# Side-chain swaps in a minibinder against a Glomeraceae BTB domain-containing protein

The target is a BTB domain-containing protein from Glomeraceae, possibly just one domain of it.

Target sequence: MSVIQEIPAPYFVSLLHEEGSNYFNNKSHAFELKVEGLDRSFFVHLEYLTSQSTFFRDTLANVKEGDLVKIIVPSPETFEPIIEYLYFGNGDKWYDTMSPDNYNDVWENVQHLGLDEKARTICLAYYQNNLAIE

Starting binder sequence: NSSFPKNAKLYRLTIRRVGSDFPLPSVEAEAIDSAGSARLISAKGLTAELRNVPLKDGSRIRLRIRDGDASFPFEAEVERLN

A model of the two together, with the target as the first chain:
Amino acid sequence: MSVIQEIPAPYFVSLLHEEGSNYFNNKSHAFELKVEGLDRSFFVHLEYLTSQSTFFRDTLANVKEGDLVKIIVPSPETFEPIIEYLYFGNGDKWYDTMSPDNYNDVWENVQHLGLDEKARTICLAYYQNNLAIE
Amino acid sequence: NSSFPKNAKLYRLTIRRVGSDFPLPSVEAEAIDSAGSARLISAKGLTAELRNVPLKDGSRIRLRIRDGDASFPFEAEVERLN
Repeated sequence: MSVIQEIPAPYFVSLLHEEGSNYFNNKSHAFELKVEGLDRSFFVHLEYLTSQSTFFRDTLANVKEGDLVKIIVPSPETFEPIIEYLYFGNGDKWYDTMSPDNYNDVWENVQHLGLDEKARTICLAYYQNNLAIE
Repeated sequence: NSSFPKNAKLYRLTIRRVGSDFPLPSVEAEAIDSAGSARLISAKGLTAELRNVPLKDGSRIRLRIRDGDASFPFEAEVERLN
């Protein structure tokens, strides 16, 4: 008999995405995230970041609500759409922010952040539809 | 086609990170049997199943994310709906 129940990671992330509008830009219980090279902060929640990113899972292990965390990412210019994706799961909207000129930057962010297979699949679909020679 | 009503009990599970008062998304659960099996369903049709945990109004169920970081534990607070 198990005392602790397990739920699949994709199921948990789906729950978060269903409620993203209640949490996106909501400063309640958030910490402040600053990205080197951007002039703005994000107010974000541990659960949304650590469930979808191995980088954040490792980096935020000791972070508490109200903290300020500064990070460096390969491409600050393509970072904000990724945060929005982590909250809403809108792969089509995120896909539409990519271009031949910025795709490598987006992919470098995705790899740096260690995003999950669903996120990686969206990027690979963009590559195959727009950049691959086949 | 059965005309007998199901005796399924419905619950709402409110998920929280252990040690936080911040409410996370809630999910509905349908008890499958009286032995403590229940099915959780998201709006997108993904499911998860709880076993050997008798659902009871006001109870708490400990959770973790499968294949995730075990140091990030959750619990669900159970509310009977019907």

All structures and binding effects here are computed rather than measured, so they may be mistaken.

## F22V+N52I

This double mutant scores below the starting design. In the original binder, loop residue F22 rests against target Y23, H29 and H45, while N52, in another loop, touches target M1. The mutant cannot be placed reliably on the target. Losing a ring among aromatic neighbors is a plausible cost, but the two swaps are not separated here. The starting design remains the parent sequence.

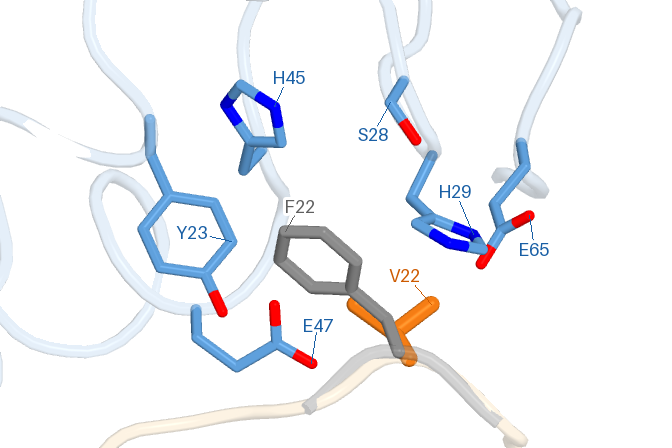
F22V near target Y23, H29 and H45, with the old side chain in gray, the new one in orange and target residues in blue. Here and below, any dashes link polar atoms that lie close in one sampled model; the description keeps to bonds found in a majority of the models.

## L50R

Predicted affinity decreases sharply with L50R. Binder L50, on strand 4, lies against target Q5, and the arginine version has no dependable bound model. A long, charged side chain may fit poorly where leucine offers compact nonpolar contact. The parent sequence keeps its leucine.

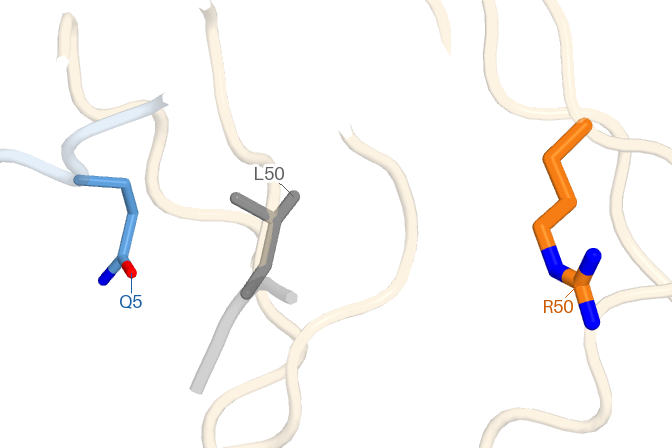
L50R beside target Q5, with the mutant overlaid on the parent's pose.

## R62K

R62K comes out ahead in the prediction. On binder strand 5, arginine touches target I4 and makes a backbone hydrogen bond with target Q5. Lysine keeps that bond and the positive charge but gives up the I4 contact.

Elsewhere, backbone hydrogen bonds appear from binder S42 and L46 to target Y11 and from binder N52 to target Q5, while binder I65 loses contact with target I7. The benefit may therefore come from small adjustments around the interface. R62K joins the parent sequence.

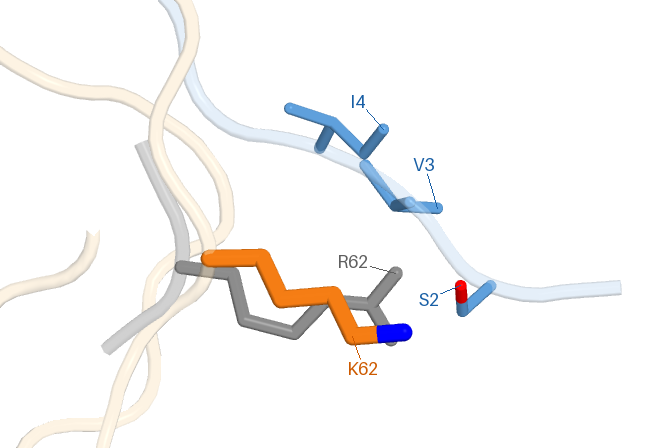
R62K alongside target S2, V3 and I4.

## A48H

A48H is computed to be strongly unfavorable and is dropped. The alanine, on binder strand 4, sits against target Y11. No trustworthy complex emerges with histidine, so I can only infer that its ring is too large or too polar for a space that suits a methyl group.

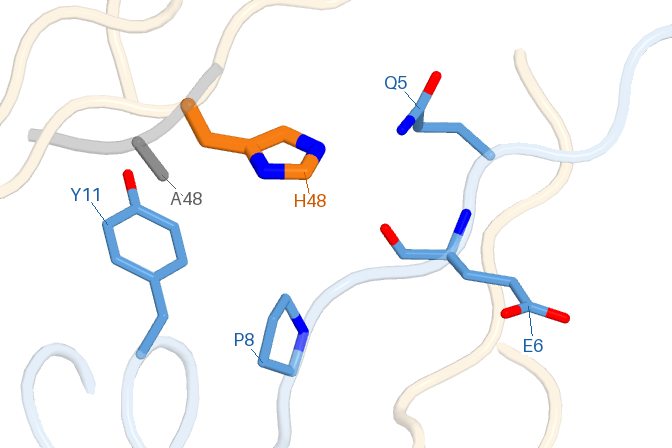
A48H with target Q5, E6, P8 and Y11.

## F22V

On its own, F22V scores far below the parent sequence. Valine still reaches target H29 but loses the phenylalanine's contacts with target Y23 and H45. Binder P23 now leans on Y23, while binder S42 loses its bond to target Y11 and binder F72 leaves target A61. A short, branched side chain apparently cannot cover this patch as the ring does, and F22 stays.

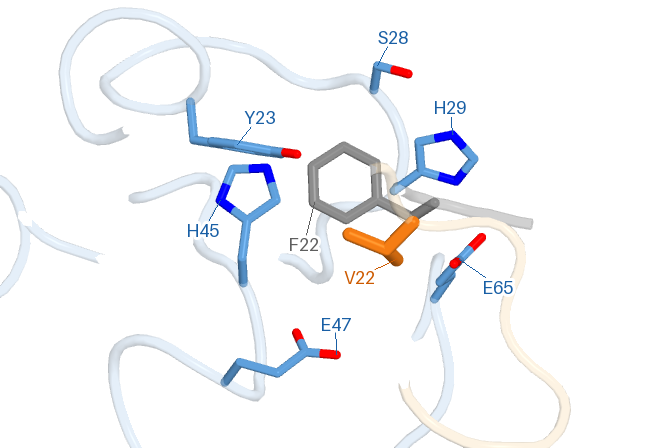
F22V among target Y23, H29, H45 and E47.

## F22H

F22H is predicted to destabilize the complex substantially. Histidine touches target H29 and E65 and hydrogen-bonds to target E47, but like valine it loses target Y23 and H45. Binder S42 again loses its bond to target Y11. Together, the two substitutions suggest that this loop needs a large nonpolar surface, which a smaller, polar ring does not supply. The swap is discarded.

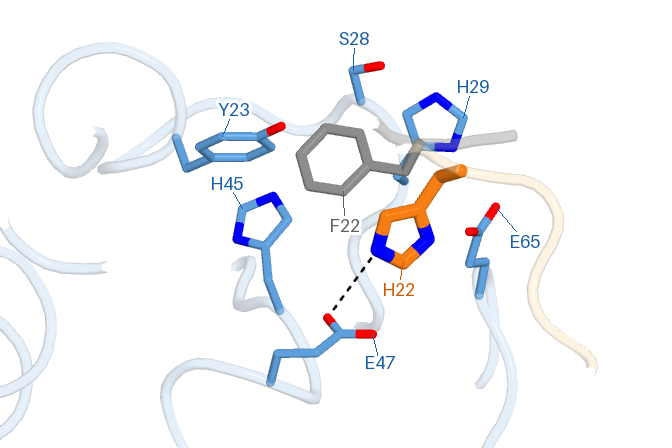
F22H with target Y23, H29, H45, E47 and E65.

## R66L+F72Q

This pair comes out far behind in the prediction. In the parent sequence, R66 on strand 5 forms a salt bridge with target E6, pairs its backbone with target I7 and touches target P8. Binder F72, on strand 6, covers target L46, T50 and A61.

The mutant's placement is uncertain. Leucine cannot form the salt bridge and glutamine offers less nonpolar surface, so either swap could contribute. Neither is kept.

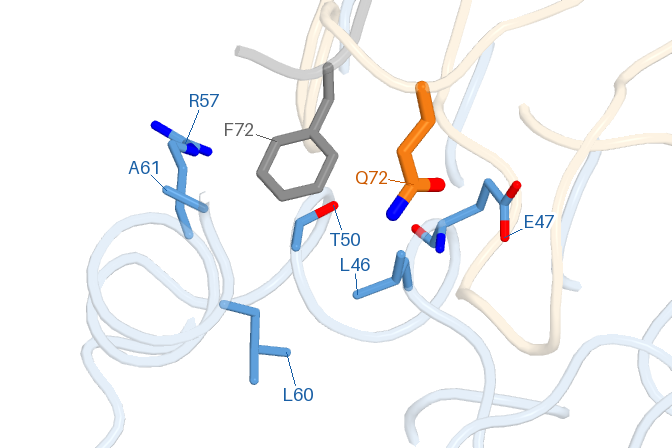
F72Q overlaid on the parent's pose, near target L46, T50, R57 and A61.

## L40I+L63E+R64P

Predicted affinity decreases steeply for this triple mutant. Binder L40, on strand 3, normally touches target Y11. On strand 5, binder L63 meets target I7, while binder R64 forms a salt bridge with target E6 and backbone hydrogen bonds with target Q5 and I7.

The model gives no reliable arrangement afterward. Proline lacks the backbone NH used in strand pairing, and glutamate would put a charge beside a hydrophobic residue. Both are reasonable suspects, though no swap is isolated. The parent sequence is unchanged.

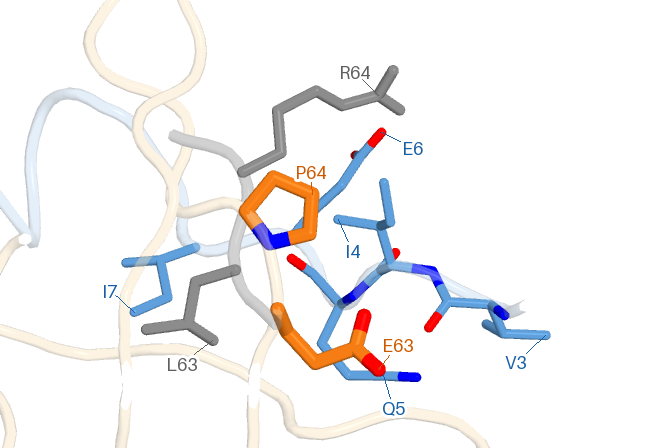
R64P and L63E superimposed on the parent's pose along target V3 through I7.

## P25L+K44G

Predicted affinity increases greatly with P25L+K44G. On binder strand 2, proline touches target L15 and L16. Leucine keeps both and also reaches F12 and E19 on the same target helix. In a binder loop, K44 lies against target E18, whereas glycine makes a backbone hydrogen bond to it.

Binder L24 gains a backbone hydrogen bond to target Y23, and binder A43 settles against target Y11 and S14, although binder S42 and L46 lose hydrogen bonds. Fuller coverage of the helix and a more flexible loop could each help. Both swaps are carried forward, with their shares of the gain unknown.

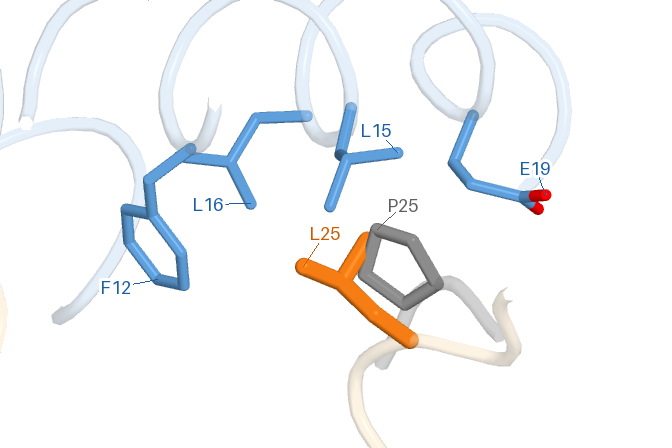
P25L facing target F12, L15, L16 and E19.

## D33E

D33E scores about level with the parent sequence. Neither acid makes a lasting target contact from this binder loop. Binder D21 is no longer close to the like-charged target E65, and binder F22 loses target H45, with no clear net effect. D33 is retained.

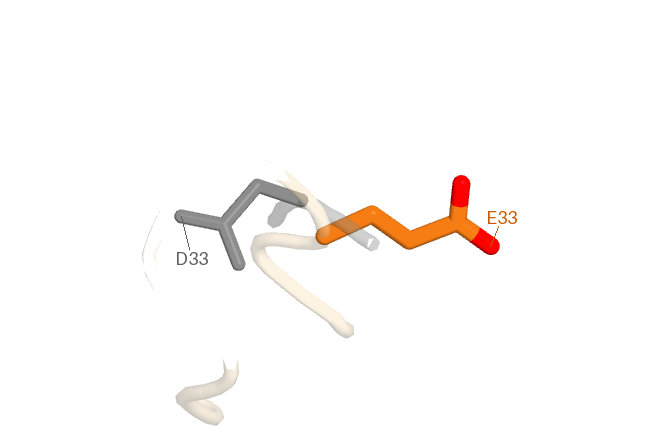
D33E, with no target residue near enough to be drawn.

## L46E+A48H

Together, these swaps are computed to be highly unfavorable. Binder loop residue L46 lies against target P10 and Y11, and binder A48 also meets Y11. No convincing complex is modelled for the mutant, which is set aside. Since A48H alone already carries a large penalty in an earlier parent, this says little about glutamate at position 46.

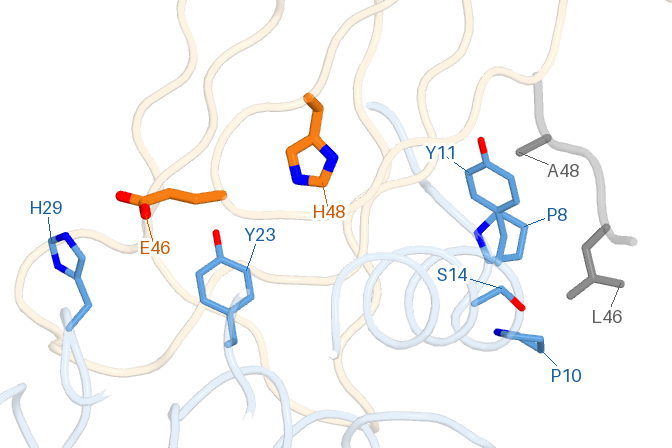
L46E and A48H overlaid on the parent's pose, near target P8, P10, Y11 and S14.

## L25K+L63I+R64E

This mutant scores far below the parent sequence and is not kept. Binder K25 forms salt bridges with target E18 and E19 and still touches target L15, but loses leucine's contacts with target F12 and L16. Binder I63 preserves the contact with target I7. Binder E64 keeps the backbone pairing, yet turns the salt bridge with target E6 into a close meeting of negative charges. Reduced hydrophobic contact and repulsion are both plausible causes.

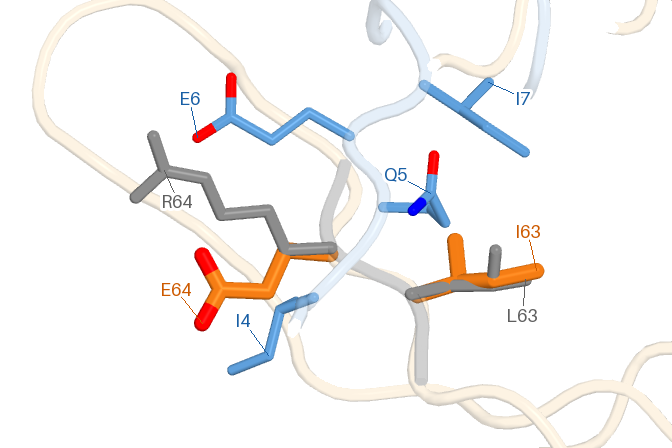
R64E and L63I beside target I4, Q5, E6 and I7.

## R17W+F22N+L40S

The combination is predicted to destabilize the complex severely. In the parent sequence, R17 on strand 1 forms a salt bridge with target E47, F22 covers target Y23, H29 and H45, and L40 touches target Y11. The new contacts cannot be read with confidence. F22N resembles the earlier costly replacements of that ring, but losing the charge at 17 or the nonpolar bulk at 40 could also matter. None is carried forward.

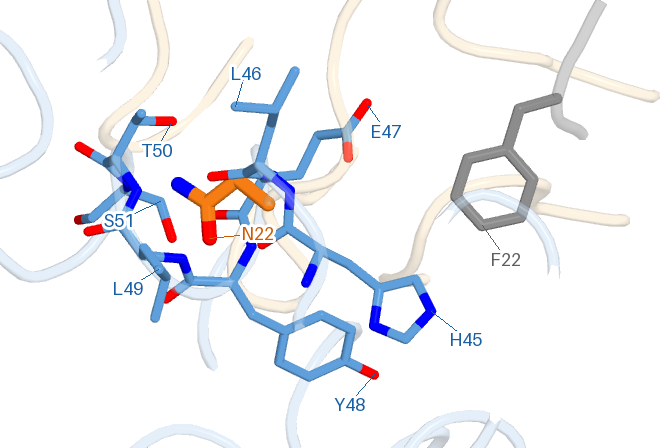
F22N laid over the parent's pose, with target residues including H45, L46, E47 and T50.

## R66K+A70D+F72M

This triple mutant is predicted to stabilize the complex. Binder K66 preserves arginine's contact with target E6 and its backbone bonds to target I7 and A9. On binder strand 6, A70 has no persistent partner, while D70 forms a salt bridge with target R57. Binder F72 only grazes target T50 in this parent, whereas the more flexible methionine lies across target T50, S51 and R57.

Binder L40 also gains target I7, though binder F22 loses target H45 and binder L25 loses target F12. Closer engagement by strand 6 may explain the gain, but no single swap can be credited. All three enter the parent sequence.

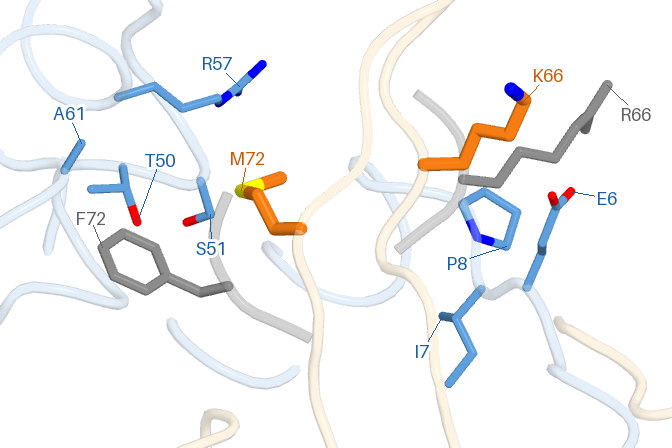
R66K and F72M with target E6, I7, T50, S51 and R57.

## R17V+G44T

R17V+G44T comes out a long way behind in the prediction. Binder V17 still touches target E47 but cannot form arginine's salt bridge. Binder G44 only brushes target S14 and E18 in this parent, while threonine rests on E18 and makes a backbone hydrogen bond to it.

The binder shifts as well, with its L24 losing contact with target Y23 and its A43 leaving target Y11 and S14. The missing charge or a stiffer loop might drive that movement. Both swaps are dropped.

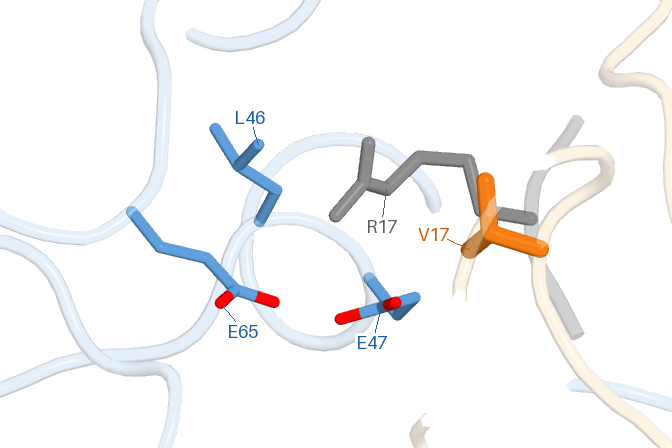
R17V near target L46, E47 and E65.

## L25K

With L25K alone, predicted affinity decreases sharply. Lysine again forms salt bridges with target E18 and E19 and again loses target L16. Other contacts rearrange, including the loss of binder K66's backbone bond to target A9. The new ion pairs, which must compete with water, probably fail to repay the lost hydrophobic contact. L25 stays.

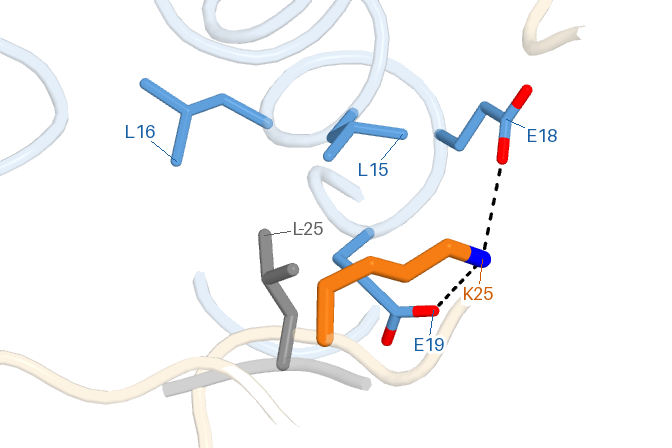
L25K against target L15, L16, E18 and E19.

## The resulting design and what the target wants

The best design carries P25L+K44G+R62K+R66K+A70D+F72M. It scores far above the start, and its interface is modelled with confidence.

Final binder sequence: NSSFPKNAKLYRLTIRRVGSDFPLLSVEAEAIDSAGSARLISAGGLTAELRNVPLKDGSRIKLRIKDGDDSMPFEAEVERLN

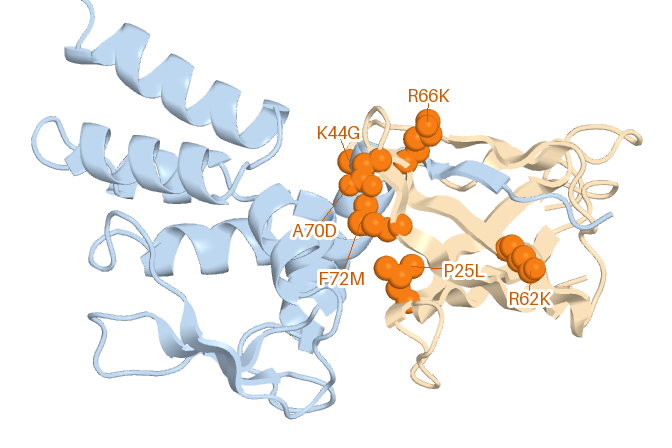
The whole final complex, with the target in pale blue, the binder in pale orange and side chains that differ from the start as orange spheres.

The predictions favor a binder whose strand 5 pairs its backbone, at positions 62, 64 and 66, with target Q5, I7 and A9. Lysine is preferred to arginine at 62, and positive side chains at 64 and 66 suit the nearby target E6. Between them, binder L63 and I65 supply hydrophobic contact with target I7. Proline or acidic residues in this stretch look risky, although they appear only in combined swaps.

Around the target helix carrying Y11, F12, L15 and L16, the predictions favor nonpolar side chains of suitable size. That means leucine at binder 25 and a small alanine at 48, supported in the model by binder L24, L40, L46 and F74. They also favor phenylalanine at binder 22, against target Y23 and H29, and leucine at binder 50, against target Q5. On the weaker evidence of combined swaps, they favor binder R17 opposite target E47, binder D70 opposite target R57, methionine at binder 72 and glycine at binder 44.

The clearest things to avoid in the binder are valine or histidine at 22, histidine at 48, and a positive charge at 25 or 50. At both 22 and 25, new polar bonds gained at the expense of nonpolar contact come with much lower predicted affinity.